# Fitting a nanobody to prefoldin subunit 4

This site on prefoldin subunit 4 from Agaricomycotina poses a problem of mixed chemistry. Its helices scatter oily side chains among amides and charges, and beside them runs a loop rich in glutamate and proline. A binder must shield the oily groups from water without stranding the polar ones. All structures and outcomes here come from computation and have not been checked by experiment.

Target sequence: MSLLPPEEEGDGVEVAWEDQQRINTFSKLNNRLSDIQDLLKAKNEEKEYYDDLSTELELADEDDPQPVMYKIGEAFFYLPLRDARRQLKGDLKKYEKEIEGLESKAEECEKGMKELKVLLYAKFGKQINLETTS

Starting nanobody sequence: DVQLVESGGGLVQPGGSLRLSCAASGDFRSILQLGWYRQAPGKQRELVATIAYIGEPNYADSVKGRFTISRDNAKNTVYLQMNSLRPEDTAVYYCNAFKWTKDGDLYLYWGQGTLVTVSS

Co-folded model of the target and the binder:
């Protein structure tokens, strides 16, 4: 069971300037990670349309191809089947690359936050333990 | 668990002043550092000022001499006095708190933010 820092005003734990800077960096990484996670959610949701369309186009009749309604940006256009398949392959590859890049950036934030937390825990964890023995 | 609620934002003319408040509820005694951050549209959240339970306040260079962070431990509240406001100070201002839990873990809490608009 851990104990809290001093219960009365004026008996707080000292936080040196260097530790304040580590906390500041942790706070910024935490916010950035949250932003990246929101972007990942949005990109995966957008990609679902194209994943579903990919499945649909695998079943299309090449002998009597119908025009394909294809989403570009926020608008829809009718494309010949061959053009829709070509565009879809490119768009899926683009989404995959963007998602992978965001995942890599999220991992960097998580690693940095973990390293900072270990350093802060080592310093202030010892101080908390010292306060419980006094 | 700490809940943070910011207040005091609003519309102000350049050169004006505002005082932001961040009321903390829950177990305030284990907080190591309180701070103010801001985020302008399309920009990353940036540090404005921090204050430890014991220790000197820390300020971003862009606000030194104009902004003052302070705390009232009896009211569990941190303040940001903003003077000589400029249009570039326009942002959502967020309070945060970094603390220990009873289990010895470290947690960071964010408030929901308060909008400050500096415009003529």

Numbering is sequential along each chain, not by an antibody scheme. Residues belong to the binder unless attributed to the target. Each step changes the parent, the best design so far, and is compared with it.

## The CDR loops and the target's helices

Step 1 changes I to N at position 54 and P to T at 57, in CDR2, and D to R at 103, in CDR3. In this variant, the predicted bond with the target is stronger than in the parent. The starting design cannot be placed reliably on the target. Now N54 brushes target E14 and V15, T57 grazes target Q20, and R103 just reaches target Q127. Such faint contacts do not explain the gain, but all three changes carry forward.

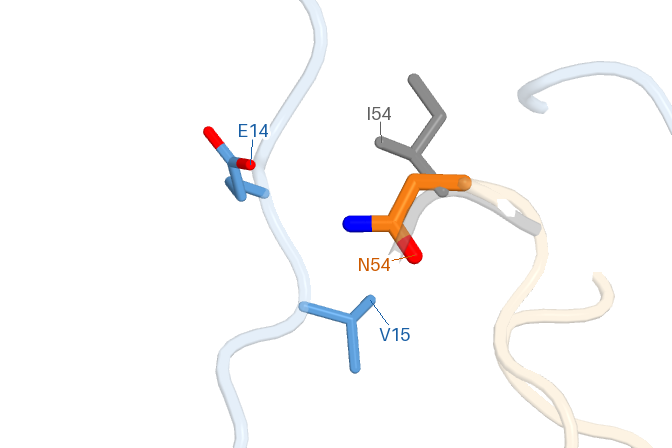
I to N at position 54 near target E14 and V15, with the old binder overlaid on the new pose, the old side chain gray, the new one orange and target residues blue. These views use one predicted model apiece and draw its polar contacts as dashes; the discussion ignores those that don't recur across predictions.

Step 2 changes F to L at position 98, W to F at 100 and L to V at 108, all in CDR3. Binding is expected to increase. W100 lies against target F124 and hydrogen bonds to its backbone, whereas F100 nestles among target L120, Y121, F124, G125 and I128. L98 sits more loosely by target I23 and F26 than F98 does, and V108 keeps target F26 and N30 but loses S27.

The binder also shifts. Q33 and Y37 lose hydrogen bonds to target N24, while L32 meets target I23 and I128, and S30 bonds to target N129. Smaller side chains may let the oily surfaces settle together. This variant becomes the parent.

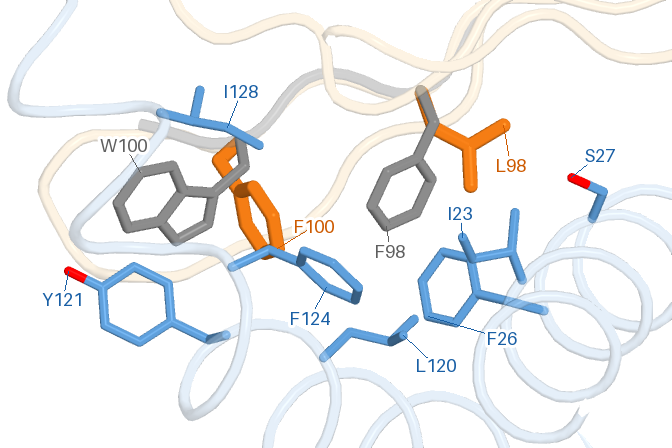
W to F at position 100 and F to L at 98 by target I23, F26, L120 and F124, with the old binder overlaid on the new pose.

## CDR2 and the target's N-terminal loop

Step 3 changes A to Y at position 52, Y to F at 53 and E to R at 56. This variant is predicted to bind about as well as the parent. Y52 reaches target V15, Q20 and I23, and R56 turns a repulsion from target E14 into a salt bridge. F53 stays on target F124 and I128, but both it and N54 lose hydrogen bonds to the backbone of target V13. Gains and losses may cancel, and the parent stays.

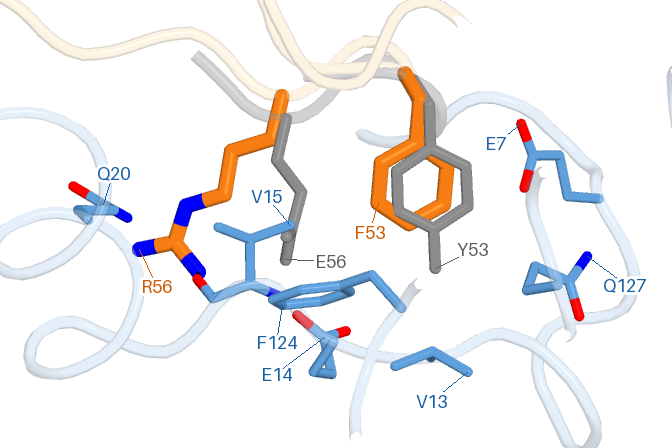
Y to F at position 53 and E to R at 56 near target V13, E14 and F124.

Step 4 changes N to T at positions 54 and 96, and K to L at 102. The predicted outcome is a large loss of binding. In the parent, N54 hydrogen bonds to the backbone of target V13 and N96 to target S27, while K102 has no lasting partner. The variant has no dependable placement. Threonine is shorter and branched, so it may fail to reproduce those bonds.

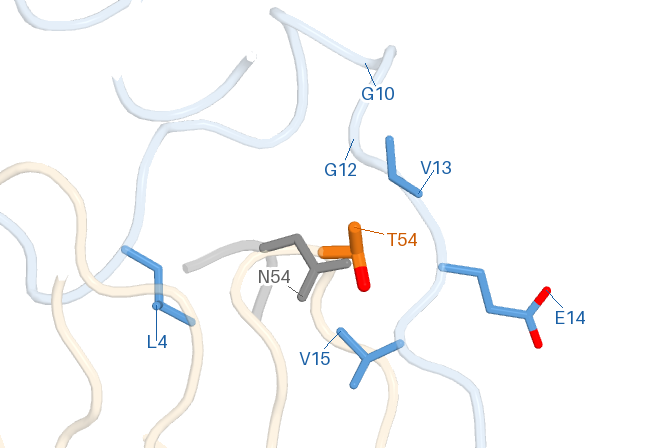
N to T at position 54 beside target V13, E14 and V15.

Step 5 changes Q to S at position 33 in CDR1, E to Y at 56 and G to D at 104. With these changes, binding is likely to be better. Y56 removes the negative charge beside target E14 and rests on target Q20. S33 gives up a hydrogen bond to that glutamine but keeps touching target I23. Where G104 only skims the surface, D104 hydrogen bonds to target Y121.

Elsewhere, S30 bonds to target T132, Y37 bonds to target N24, and L32 reaches target L120. Charge relief alone may not account for the gain, since step 3 also removes E56. All three changes carry forward.

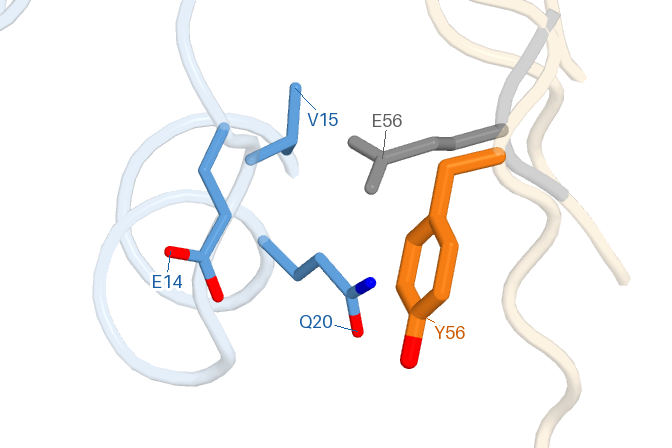
E to Y at position 56 near target E14, V15 and Q20.

Step 6 changes A to N at position 52, N to D at 58 and D to V at 104. Together they make for a worse predicted binder. N52 touches target V15 as alanine does, and D58 adds a hydrogen bond to target N24. Valine, however, cannot hydrogen bond through its side chain, and position 104 lets go of target Y121. The bonds that S30 and Y37 gain in step 5 also vanish, and these losses plausibly outweigh the additions. The parent stays.

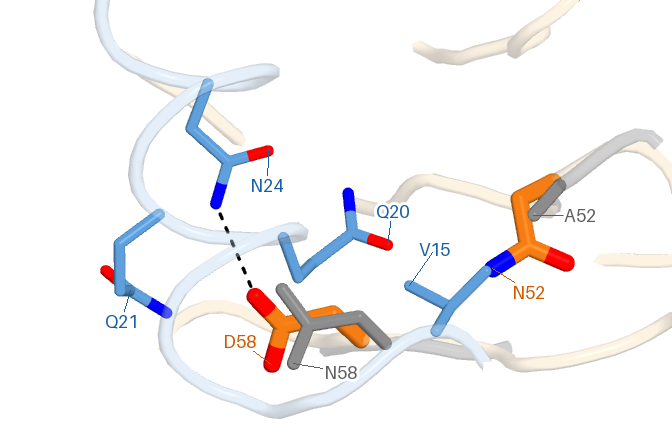
N to D at position 58 and A to N at 52 near target V15, Q20 and N24.

## CDR1 and its neighbors

Step 7 changes S to W at position 30, S to F at 33 and L to M at 34. The modelled bond with the target is weaker than in the parent. W30 trades serine's hydrogen bonds to target N129 and T132 for contact with target E131. F33 adds target V15, but M34 loses target L4, and L32 parts from target I23 and L120. The added bulk may prop the surfaces apart.

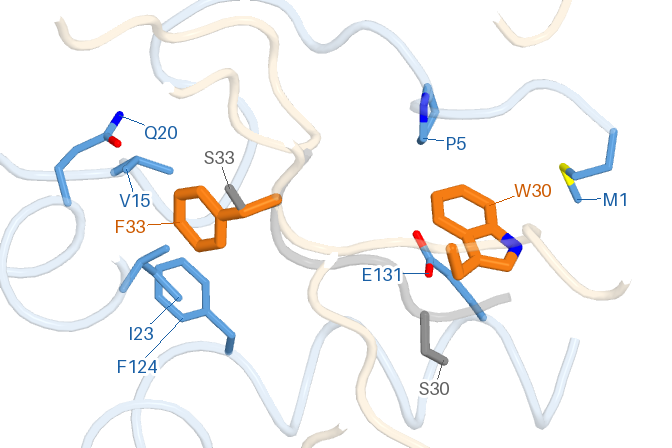
S to W at position 30 and S to F at 33 near target V15, I23 and E131.

Step 8 changes L to I at position 34, Y to H at 56 and F to Y at 100. Binding is expected to decrease. The binder sits differently: I34 loses leucine's close fit with target L3 and L4, H56 hydrogen bonds to target E14, and Y100 leaves the oily patch for target E9 and K126. A hydroxyl may be costly to bury in that patch, though the rearrangement obscures the cause.

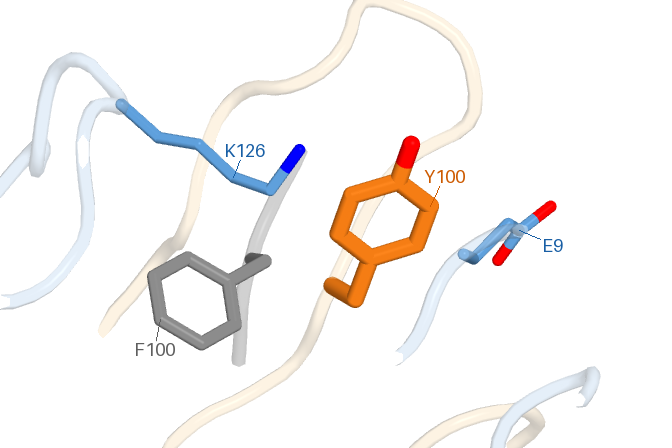
F to Y at position 100 by target E9 and K126, with the old binder overlaid on the new pose.

Step 9 changes F to Y at position 28, L to D at 34 and N to K at 58. This variant is predicted to be a much weaker binder. In the parent, F28 and L34 cover target L3, and N58 rests on target Q20. The variant finds no reliable seat. Putting aspartate's charge against the target's leucines is a likely culprit.

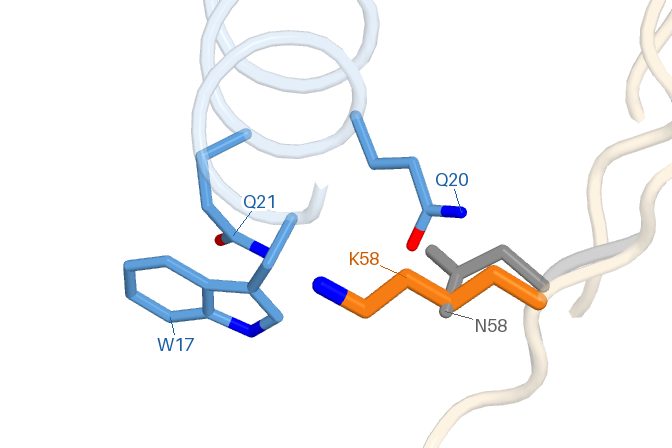
N to K at position 58 near target W17, Q20 and Q21, with the variant overlaid on the parent's pose.

## Around the target's helical face

Step 10 changes Y to Q at position 53, D to E at 105 and L to W at 106. The computed outcome is a steep loss of binding. The parent's Y53 links the target's loop, at G12 and V13, to its helical F124 and I128. D105 forms a salt bridge with target K117, and L106 fits against target F26, K117 and L120. The variant's placement is uncertain. Glutamine lacks the broad ring, and tryptophan may crowd leucine's space.

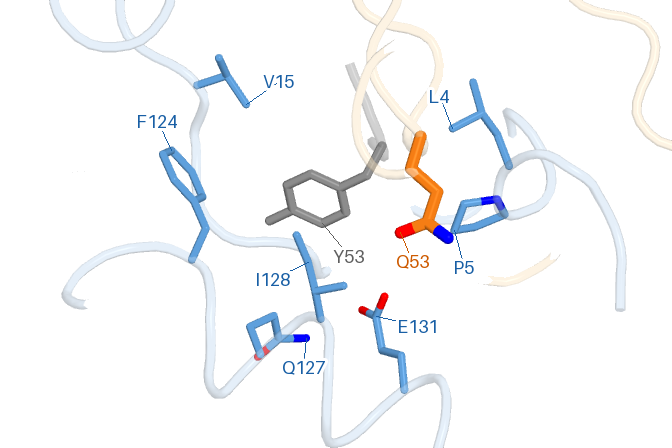
Y to Q at position 53 near target V15, F124 and I128, with the variant overlaid on the parent's pose.

Step 11 changes S to Y at position 30, Y to H at 53 and L to K at 106. Binding is likely to be far poorer. No trustworthy arrangement emerges, so explanations rest on the parent's contacts. Tyrosine may be too large for serine's place by target N129, histidine offers target F124 a smaller, more polar ring, and lysine brings a positive charge toward target K117.

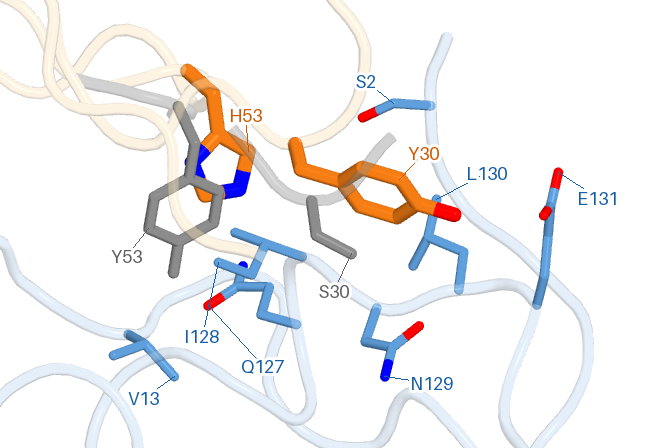
Y to H at position 53 and S to Y at 30 near target I128, N129 and E131.

Step 12 changes F to I at position 28, A to S at 52 and Y to G at 53. These make for a worse binder in the model. I28 still meets target L3, but the binder lies differently. S52 leaves target V15, and G53 merely skims target L4, P5 and P6. Glycine has no side chain to lay on target F124 and I128, which may release this part of the interface.

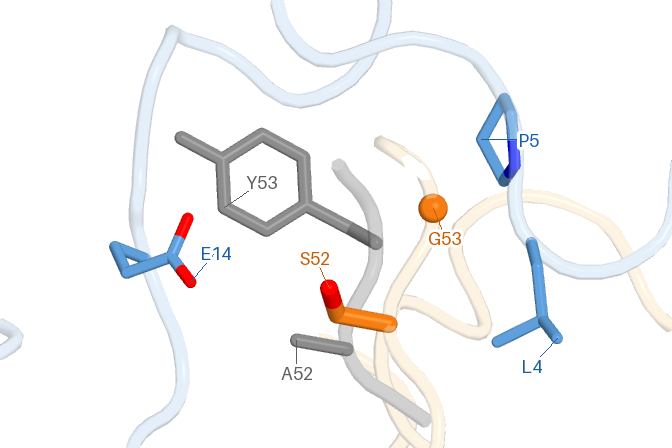
Y to G at position 53 and A to S at 52 by target L4, P5 and E14, with the old binder overlaid on the new pose.

Step 13 changes R to G at position 29, Y to R at 56 and L to K at 98. The predicted bond with the target is far weaker. The parent's R29, Y56 and L98 touch target T132, Q20 and I23 respectively, while the variant cannot be positioned with confidence. Since step 3 accommodates R56, suspicion falls more on lysine's charge beside target I23, or on glycine loosening CDR1.

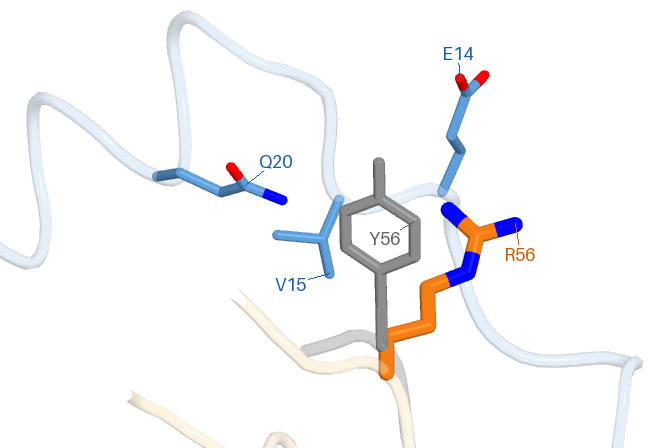
Y to R at position 56 near target E14, V15 and Q20, with the variant overlaid on the parent's pose.

Step 14 changes Y to S at position 53, N to S at 54 and V to A at 108. Binding is expected to fall sharply. The changes shorten both residues that bond to the backbone of target V13, along with the one covering target F26 and N30. No convincing complex forms, perhaps because too little surface remains to fill these spaces.

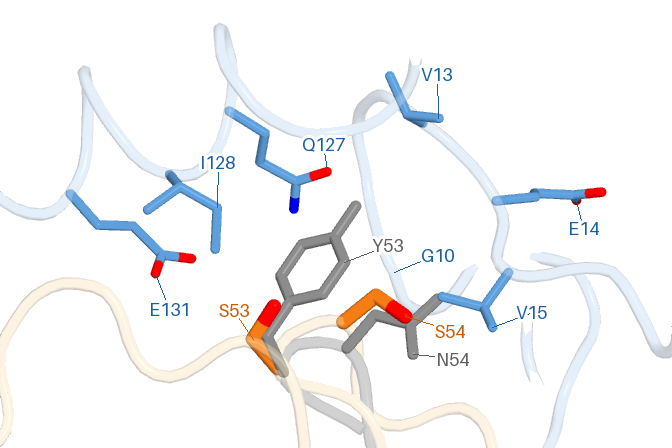
Y to S at position 53 and N to S at 54 near target V13, V15 and I128.

Step 15 changes L to M at position 34, L to F at 98 and V to L at 108. This variant is a much weaker predicted binder. Its position on the target is unresolved. Restoring the larger starting residues at 98 and 108 may crowd target I23 and F26. M34, which loses target L4 in step 7, could also contribute.

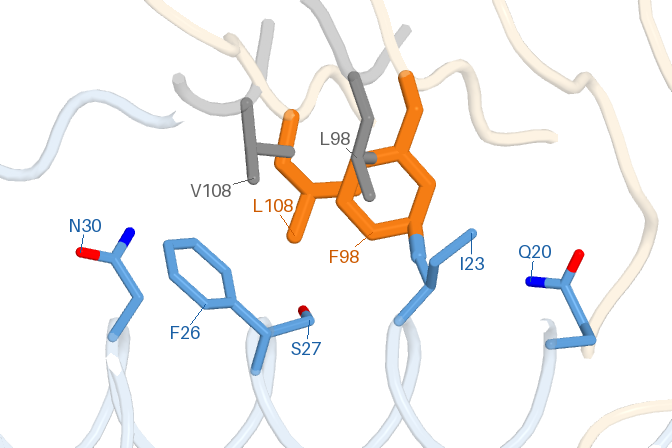
L to F at position 98 and V to L at 108 near target I23, F26 and N30.

## Across the interface

Step 16 changes S to F at position 33, I to V at 51 and Y to R at 56. The predicted outcome is a large loss of binding. F33 adds target V15, and R56 leaves target Q20 to bond with the backbone of target V15. The shorter V51 loses target L4. As in step 7, F33 comes with L32 parting from target I23, which hints that the ring acts as a wedge.

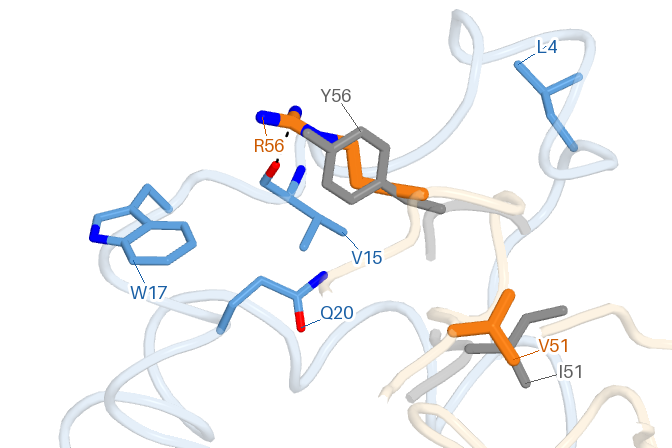
Y to R at position 56 and I to V at 51 near target L4, V15 and Q20.

Step 17 changes R to S at position 29, T to Y at 57 and N to W at 96. Binding is likely to be much poorer. S29 loses target T132, and Y57 finds no lasting partner. Instead of asparagine's hydrogen bond to target S27, W96 meets target F77 in a different arrangement. Tryptophan may simply not fit the original polar spot.

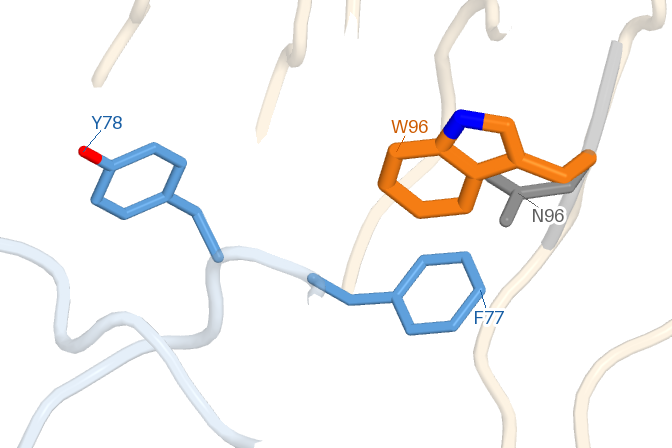
N to W at position 96 by target F77 and Y78, with the old binder overlaid on the new pose.

Step 18 changes Y to F at position 53, Y to R at 56 and T to R at 57. These leave predicted binding about unchanged. F53 keeps target F124 and I128 without the bond to target V13, suggesting that the ring matters more than the hydroxyl. R56 moves to target V15, and R57, like threonine, only grazes target Q20. New contacts from I31 and N54 may offset those lost by F100 and L106. The parent stays.

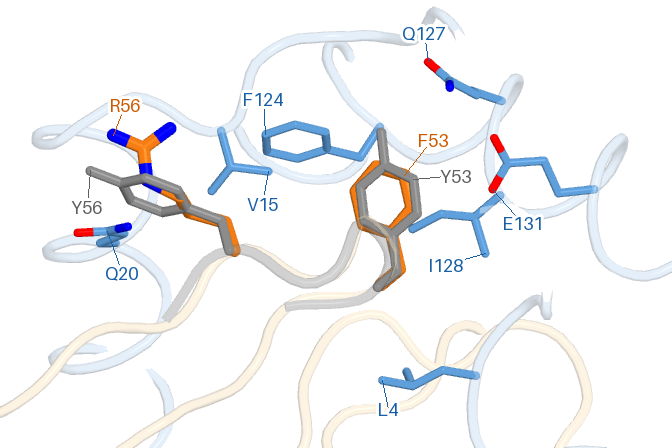
Y to F at position 53 and Y to R at 56 near target V15, F124 and I128.

## What the target wants

The best design comes from step 5 and carries the changes of steps 1, 2 and 5. It is predicted to bind far better than the start, with moderate confidence in the modelled interface.

Final nanobody sequence: DVQLVESGGGLVQPGGSLRLSCAASGDFRSILSLGWYRQAPGKQRELVATIAYNGYTNYADSVKGRFTISRDNAKNTVYLQMNSLRPEDTAVYYCNALKFTKRDDLYVYWGQGTLVTVSS

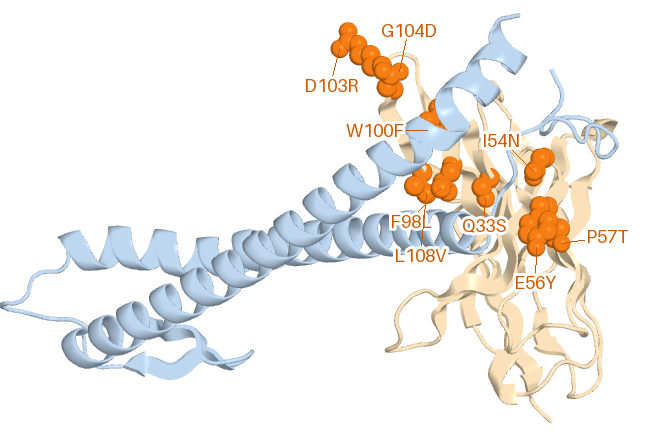
The final complex, with the target pale blue, the binder pale orange and side chains that differ from the start as orange spheres.

Because changes always come in groups, each positional preference is an inference. The predictions favor a hydrophobic center, with L32, F100 and L106 covering the target's patch around L120 and F124, and compact L98 and V108 beside target I23 and F26. Position 53 suits tyrosine or phenylalanine, while F28, L34 and I51 hold target L3 and L4.

Around this center they favor modest polar side chains: S30 for target N129 and T132, N54 for the backbone of target V13, N96 for target S27, D104 for target Y121 and D105 for target K117. Position 56 accommodates tyrosine or arginine. The predictions argue against bulk at 30, 33 and 96, a small or more polar residue at 53, and charges at the oily positions 34, 98 and 106.